# Tuning a nanobody against a GyrI-like protein

The target is a GyrI-like domain-containing protein from Desulfovibrionaceae.

Target sequence: MNVDIKMTGTHSIAYVRHTGPYMDCKTAWDELCAWAMPKGLLTPETLFFGIGHDDPEQTPEQDLRYDACITLRETPETEGNVQLGTIPAGQCAVALHVGPYETLGDSWREILKTWLPHSGHQYDCARASFEQYMNDPETTPPQELRTMLFVPIK

Starting nanobody, numbered sequentially along the chain: ELQLVESGGGLVQAGGSLTVSCAASGRPLSKYFNGWSRQAPGKERELVAGIFSTGFTGYADSVKGRFTISRDNAKNTLYLQMNSLKPEDTAMYYCAAARGWREVLYNPDKFDYWGQGTQVTVSG

Computed backbone of the complex, before any changes:
Amino acid sequence: MNVDIKMTGTHSIAYVRHTGPYMDCKTAWDELCAWAMPKGLLTPETLFFGIGHDDPEQTPEQDLRYDACITLRETPETEGNVQLGTIPAGQCAVALHVGPYETLGDSWREILKTWLPHSGHQYDCARASFEQYMNDPETTPPQELRTMLFVPIK
Amino acid sequence: ELQLVESGGGLVQAGGSLTVSCAASGRPLSKYFNGWSRQAPGKERELVAGIFSTGFTGYADSVKGRFTISRDNAKNTLYLQMNSLKPEDTAMYYCAAARGWREVLYNPDKFDYWGQGTQVTVSG
């Protein structure tokens, strides 16, 4: 695994929370983007983030919290389950995962349980880890999916 | 190959209602993001309603509360129910489908499949 240290910027986001197994998040994404579509909020610069708030090894599957997130350039009115938030700026360890989303857990385990303990850095508990989906899962073969992993560090 | 054929357009008085339909053949609509786009003379194409494979729907602000998109999976047919019609709703209405929604939500010309359109004319 190749890990880079980067400073990330602050992102204003809109999100929909999914509760349950992380792989069942499609409904949250569709709700978020159905809301965003008519408001002209999506641009070629829009970033797509996922935030897993709970460790699946320590939290029952039905209680896992995942946020489907898009970045915003302005603050819109919300409806339904759509909420506003921020991803704070800071130093992150960053790695690229190439492959099916079902295999993301292997890369998360490697960066958090193998790389981080030997890196000389500490996890920054004030910020959530998150992932960025670099290409569209609906038009990209699963083996070509690109996901950036972001671990806040200090 | 997915093919789309619209019907149900026509002339209607302001304040009236009209339903346009889109019959699909070749592949199930439910596997795609489906949309209704419209184009008035001299105007850019506008995505007015979309329905996701999960059934969530989205609407342009100009039609929200007046228009309803729906899909009947058994008939493989997409509908647009238009209520409280205004002269500004006069346009050619196109049924469209895309394999992915991500790009078509900001560039409606990126839909993969299009019907030939049905004209809706709202008289004042």
């Amino acid at each position: 695994m190749n890990v880079d240290i980067k400073m990330t910027g602050t992102h204003s986001i809109a999100y929909v929370r999914h509760t349950g197994p992380y792989m069942d998040c499609k409904t949250a994404w569709d709700e978020l983007c159905a809301w965003a579509m008519p408001k002209g909020l999506l641009t070629p610069e829009t970033l797509f983030f996922g935030i897993g708030h709970d460790d699946p090894e320590q939290t029952p599957e039905q209680d896992l919290r995942y946020d489907a997130c898009i970045t915003l350039r302005e603050t819109p009115e919300t409806e339904g389950n759509v909420q506003l938030g921020t991803i704070p700026a800071g130093q992150c360890a960053v790695a690229l995962h190439v492959g099916p989303y079902e295999t993301l857990g292997d890369s998360w385990r490697e960066i958090l349980k193998t790389w981080l303990p030997h890196s000389g850095h500490q996890y920054d508990c004030a910020r959530a880890s998150f992932e960025q989906y670099m290409n569209d899962p609906e038009t990209t073969p699963p083996q070509e999916l690109r996901t950036m992993l972001f671990v806040p560090i200090k | 190959e997915l093919q789309l054929v619209e019907s149900g357009g026509g002339l209607v008085q302001a304040g009236g209602s009209l339903t346009v339909s889109c019959a699909a053949s070749g592949r199930p609509l439910s596997k795609y993001f489906n949309g209704w786009s419209r184009q008035a003379p001299g105007k850019e194409r506008e995505l007015v309603a979309g329905i996701f494979s999960t059934g969530f729907t989205g609407y342009a602000d100009s039609v929200k509360g007046r228009f309803t998109i729906s899909r009947d999976n058994a008939k493989n047919t997409l509908y647009l129910q238009m209520n409280s019609l205004k002269p500004e709703d006069t346009a050619m209405y196109y049924c469209a489908a895309a394999r992915g929604w991500r790009e078509v939500l900001y560039n409606p010309d990126k839909f993969d499949y299009w019907g030939q359109g049905t004209q809706v004319t709202v008289s004042g």

All structures and binding changes here are computed by a structure prediction model, not measured.

## 1. What does L105W do in the binder's CDR3?

Prediction: The design binds more weakly in the model, so the starting sequence remains the template. Leu105 rests against the target's Met37 and Leu42. Tryptophan keeps both contacts and also reaches target Phe48, so the contacts alone don't explain the drop.

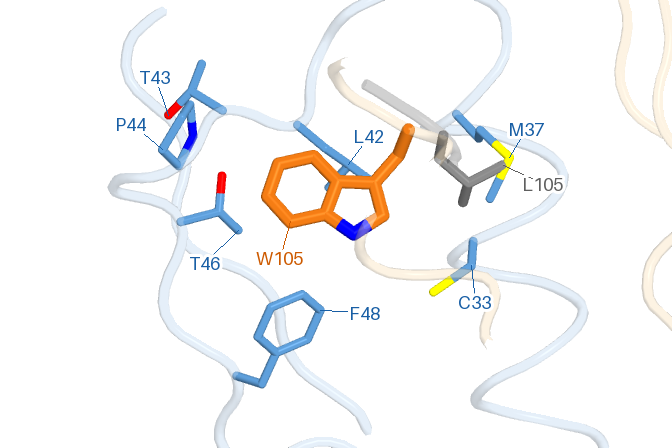
L105W, with the old side chain in gray, the new one in orange and target residues, including Met37, Leu42 and Phe48, in blue. Throughout, dashed lines are the polar contacts of just the one model drawn; the text counts only contacts that most of the models share.

## 2. Does removing a CDR2 hydroxyl with Y59F matter?

Prediction: Computed binding is essentially unchanged, and the template stays. Tyr59 only grazes target Pro38, while phenylalanine brushes Ala34, Pro38 and Lys39. The position seems too peripheral for the hydroxyl to count.

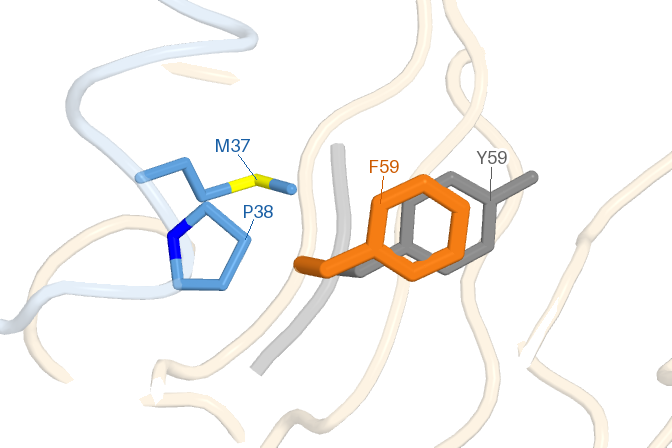
Y59F beside target Met37 and Pro38.

## 3. What happens when G50Y adds a ring to CDR2?

Prediction: The calculation strongly disfavors it. Gly50 has no consistent contact with the target, and the tyrosine design cannot be placed reliably. A bulky ring may not fit where glycine sits.

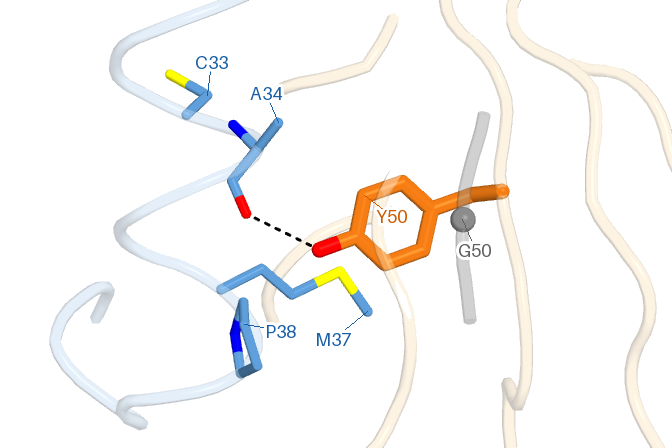
G50Y with target Cys33, Ala34, Met37 and Pro38.

## 4. How do G100D, L105Y and Y106D fare together in CDR3?

Prediction: Computed binding goes down. In the template, Gly100 skims the target loop around Glu138, Leu105 meets target Met37 and Leu42, and Tyr106 lies along target Leu42, Thr43 and Pro44. The new pose is uncertain. Added charge and polarity may suit the largely nonpolar patch around Leu42 poorly, but no single swap can be blamed.

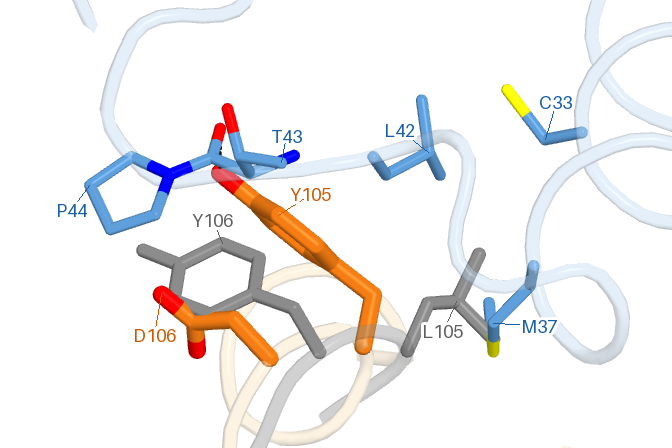
L105Y and Y106D near target Met37, Leu42, Thr43 and Pro44.

## 5. What does R102H change in CDR3?

Prediction: The expected affinity is lower. Arg102 lies against target Phe48, Asn135 and Asp136 and hydrogen-bonds to the backbone of Tyr133 and Asn135. Histidine keeps Phe48 and Asp136 but trades those bonds for a backbone hydrogen bond to Asp136. It probably lacks arginine's reach.

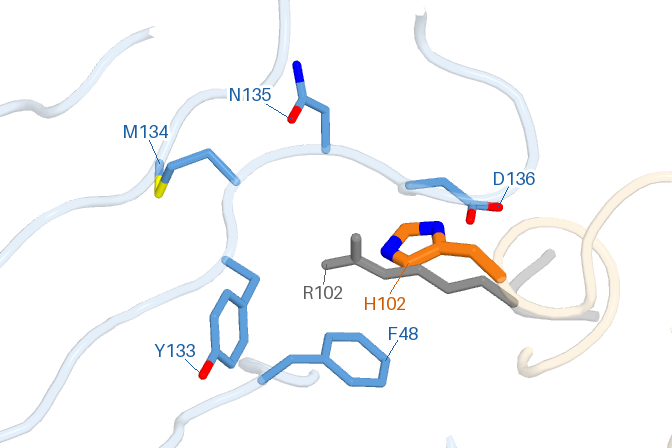
R102H with target Phe48, Tyr133, Asn135 and Asp136.

## 6. How does a longer polar side chain, T54Q, fare in CDR2?

Prediction: It is disfavored by the calculation. Thr54 sits against Lys26 and Asp30 on a target helix and hydrogen-bonds to Asp30. With glutamine, the model finds no dependable pose. The longer side chain may hold its polar group too far out to make that bond.

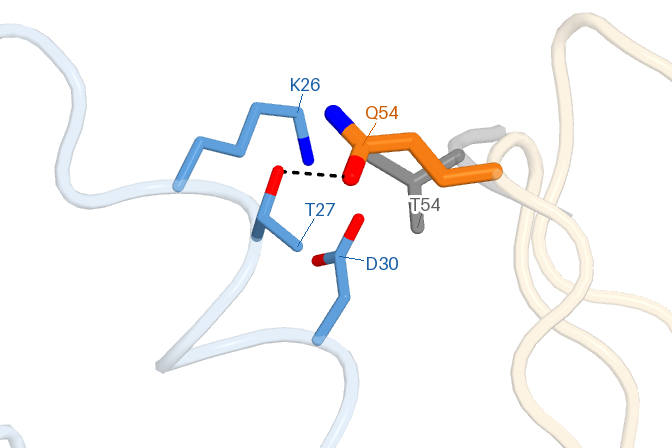
T54Q beside target Lys26, Thr27 and Asp30.

## 7. What comes of combining G58L, W101Y and R102E?

Prediction: Computed binding falls sharply. In the template, CDR2's Gly58 just reaches target Ala34, CDR3's Trp101 leans on target Cys33 and Phe48, and Arg102 sits beside target Asp136. Glutamate could repel that aspartate, but with an unreliable pose and three simultaneous swaps, the cause stays open.

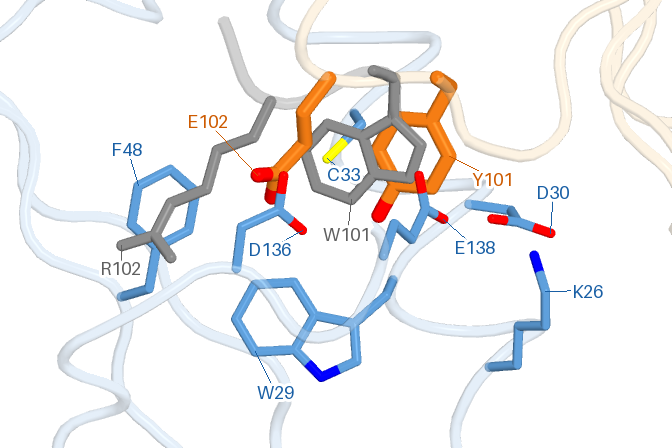
W101Y and R102E among target Cys33, Phe48, Asp136 and Glu138.

## 8. What if T54L makes this CDR2 position nonpolar?

Prediction: The design is expected to bind much more weakly. Its placement is uncertain, but a leucine side chain cannot reproduce threonine's hydrogen bond to target Asp30. Together with T54Q, this suggests that the site prefers something both small and polar.

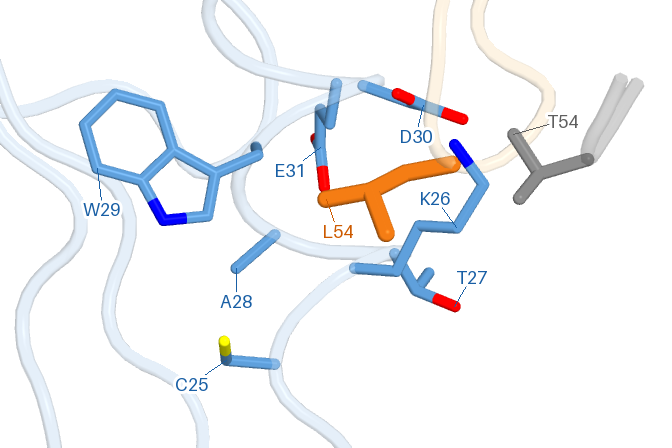
T54L, laid onto the template's pose, with target Lys26, Thr27 and Asp30.

## 9. How does trading a CDR3 ring for a charge, W101R, play out?

Prediction: Computed binding goes up, and this design becomes the template. Arginine gives up tryptophan's contacts with target Cys33 and Phe48 and settles against Thr139. Elsewhere, binder Leu47 gains target Pro38 and binder Phe111 gains Met37, while Thr54 and Arg102 each lose a contact. A positive charge plausibly suits this acidic target loop, which carries Asp136 and Glu138.

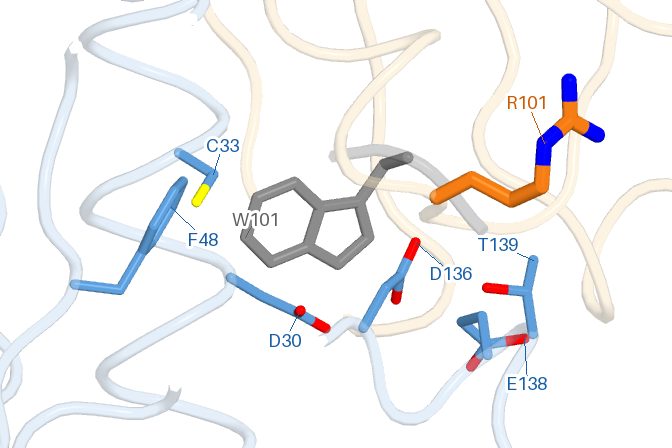
W101R with target Cys33, Phe48, Asp136, Glu138 and Thr139.

## 10. Does an extra methyl group in CDR2, S53T, make a difference?

Prediction: The calculation favors it, and S53T joins W101R in the template. Serine and threonine both only brush target Lys26 and Asp30, and binder Leu105 loses a contact with target Cys33. Nothing in these contacts accounts for the gain.

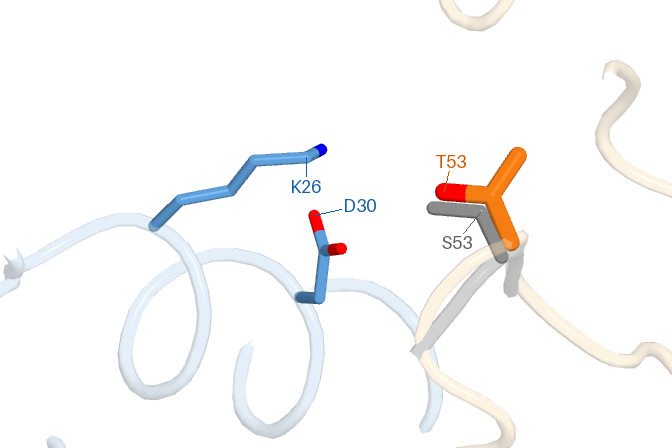
S53T next to target Lys26 and Asp30.

## 11. What is the effect of F52T in CDR2?

Prediction: Modelled affinity is lower. Phe52 covers Asp30, Cys33 and Ala34 on the target helix, whereas threonine misses Cys33. New contacts appear elsewhere, including a hydrogen bond from binder Thr53 to target Lys26, but they apparently cannot replace the broad face of the ring.

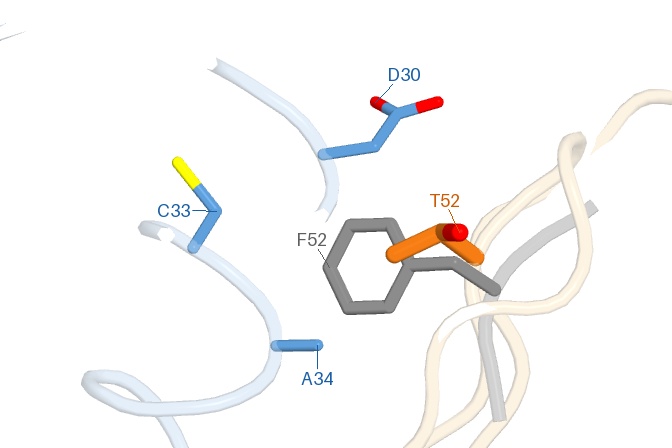
F52T against target Asp30, Cys33 and Ala34.

## 12. What happens when G58S adds a hydroxyl to CDR2?

Prediction: The design is predicted to bind more weakly. Gly58 hardly meets target Ala34 and Pro38, while serine presses against Ala34 and hydrogen-bonds to its backbone. However, the salt bridge from binder Asp61 to target Lys39 disappears, as do the contacts of binder Leu47 with Pro38 and Arg101 with Thr139. Those losses may outweigh the new bond.

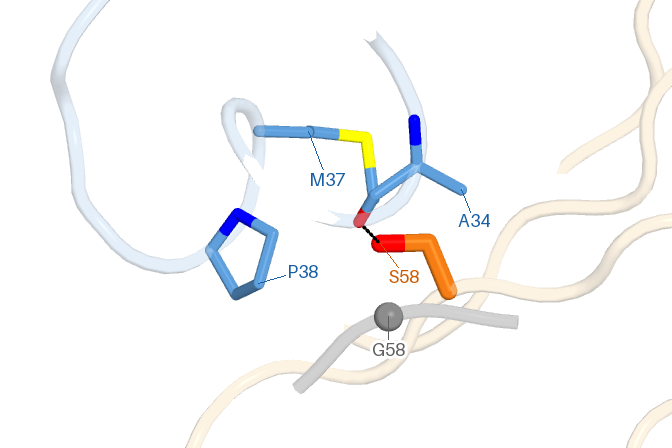
G58S with target Ala34, Met37 and Pro38.

## 13. How does CDR2 respond to F56I?

Prediction: Computed binding drops. Isoleucine touches the same target residues as phenylalanine: Thr27, Asp30 and Glu31. The cost may lie farther away, since binder Leu47 loses target Pro38 and binder Pro108 loses Met37. Arg101 also leaves target Thr139 for a salt bridge with Asp30, close to the like charge of Lys26.

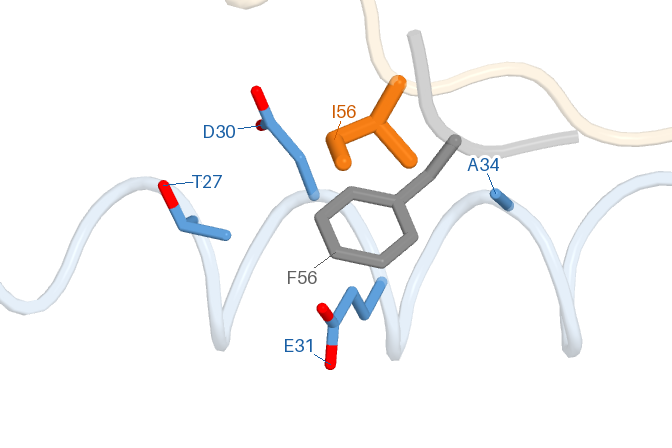
F56I beside target Thr27, Asp30 and Glu31.

## 14. What do T54S and F56I in CDR2 do alongside Y106I in CDR3?

Prediction: The design is expected to bind more tightly, and all three swaps enter the template. Ser54 preserves the hydrogen bond to target Asp30, and Ile56 keeps phenylalanine's partners. Ile106 holds target Leu42, Thr43 and Pro44 but lets go of Phe48.

Binder Thr53 gains a hydrogen bond to target Lys26, and Arg101 a salt bridge to Asp30, while some contacts with target Met37, Pro38 and Lys39 fade. F56I alone is disfavored, so its companions seem to matter, though this design cannot separate their roles.

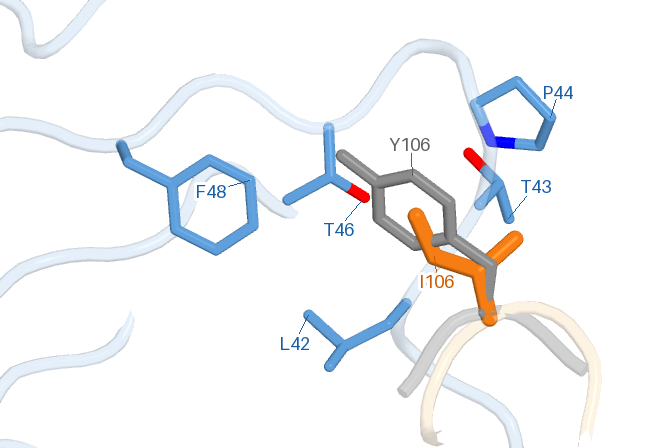
Y106I with target Leu42, Thr43, Pro44 and Phe48.

## 15. What does a flexible side chain, G50M, do in CDR2?

Prediction: The calculation disfavors it. Methionine turns glycine's glancing touch on target Met37 into real packing, so the contacts offer no clear explanation. With tyrosine also disfavored here, crowding or a backbone preference for glycine is plausible.

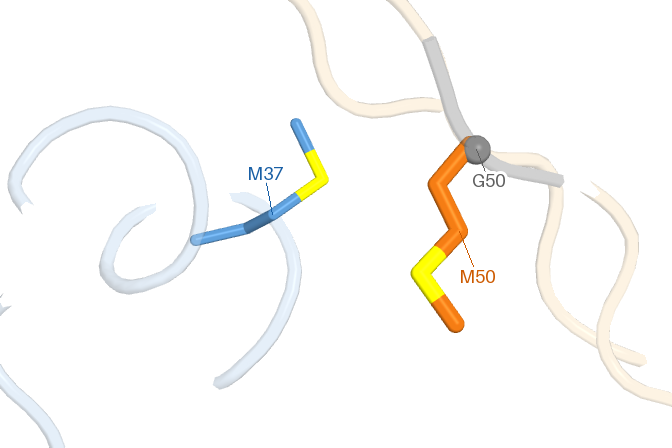
G50M next to target Met37.

## 16. How does G58S fare on the current template?

Prediction: Modelled affinity is higher, and Ser58 is carried forward. Where glycine only skims target Ala34 and Met37, serine nestles against both and hydrogen-bonds to the Ala34 backbone. Unlike in design 12, nothing is lost elsewhere. This template already lacks the Pro38 contact and Lys39 salt bridge that went missing there, which may explain the reversal.

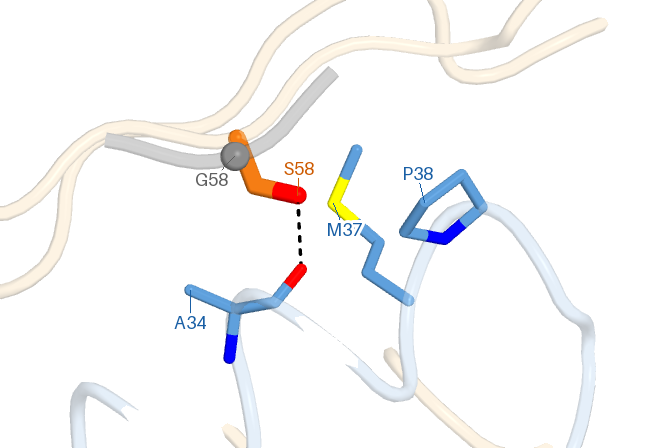
G58S among target Ala34, Met37 and Pro38.

## 17. What if I106Y returns tyrosine to CDR3?

Prediction: Computed binding goes down. Both residues lie along target Leu42, Thr43 and Pro44. With tyrosine, binder Arg102 gains hydrogen bonds to target Tyr133 and Asp136, but binder Ser58 loses Met37. This swap isolates a preference for isoleucine in this template, although the contacts leave the reason unclear.

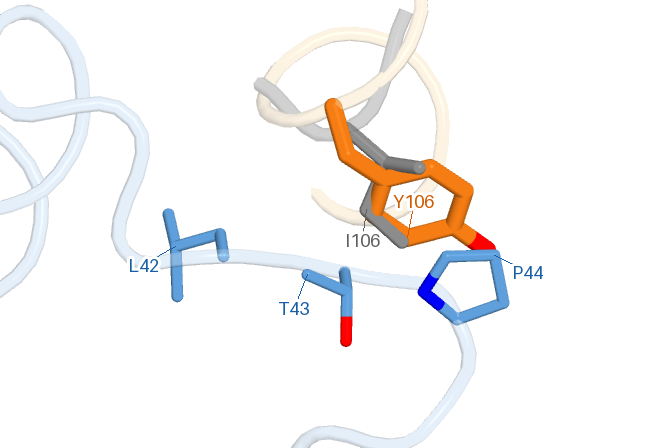
I106Y along target Leu42, Thr43 and Pro44.

## 18. What does S58L change in CDR2?

Prediction: The design is predicted to bind more weakly, so Ser58 stays. Leucine still meets target Ala34 and Met37 but cannot make serine's hydrogen bond to the Ala34 backbone. Binder Ser54 also loses its packing against target Asp30, and Arg101 against Cyss33's side of the helix, hinting that the extra bulk disturbs the fit.

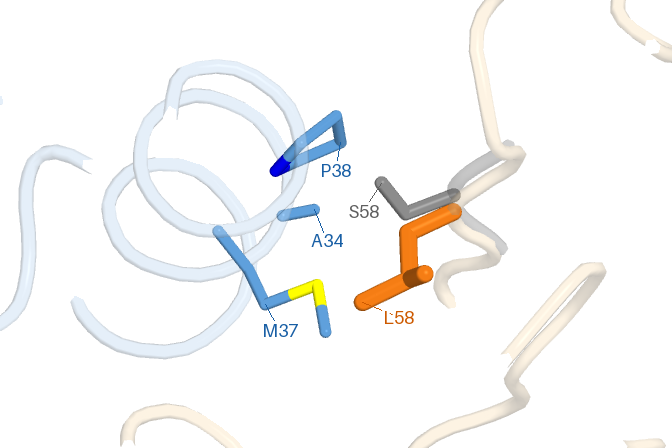
S58L beside target Ala34, Met37 and Pro38.

## What this target wants from a binder

The best overall is design 16, which carries S53T, T54S, F56I, G58S, W101R and Y106I. It is predicted to bind far more tightly than the starting nanobody, and its interface is modelled with confidence.

Final sequence: ELQLVESGGGLVQAGGSLTVSCAASGRPLSKYFNGWSRQAPGKERELVAGIFTSGITSYADSVKGRFTISRDNAKNTLYLQMNSLKPEDTAMYYCAAARGRREVLINPDKFDYWGQGTQVTVSG

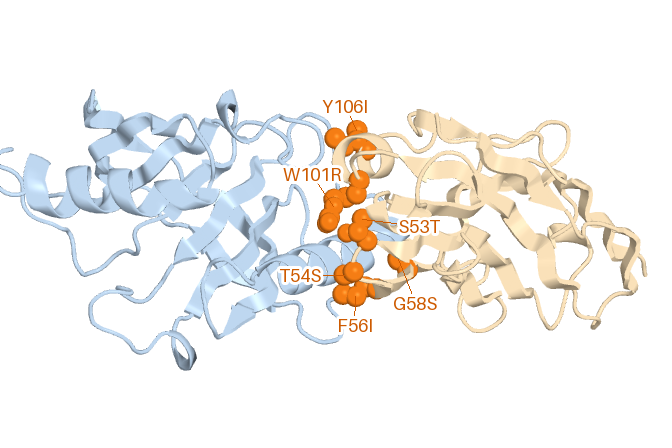
The final complex, with the target in pale blue, the binder in pale orange and the side chains that differ from the start as orange spheres.

Along the target helix, the predictions favor a CDR2 that mixes nonpolar packing with small hydroxyl side chains. Phe52 covers target Asp30, Cys33 and Ala34, while Thr53, Ser54 and Ser58 hydrogen-bond to target Lys26, Asp30 and the Ala34 backbone, respectively. Ile56 rests on target Asp30 and Glu31, but is favored only as part of a combination.

In CDR3, they favor two arginines and two aliphatic residues. Arg101 forms salt bridges with target Asp30 and Glu138, and Arg102 lies against target Phe48 and Asp136. Leu105 and Ile106 cover the target patch formed by Met37 and the Leu42 to Pro44 loop, with framework Leu47 also touching Met37.

The calculations argue against bulk at binder positions 50 and 105, longer side chains at 54, leucine at 58, threonine at 52 and histidine at 102. Extra contacts alone do not ensure higher predicted affinity, and a swap such as G58S can be disfavored on one template yet favored on another.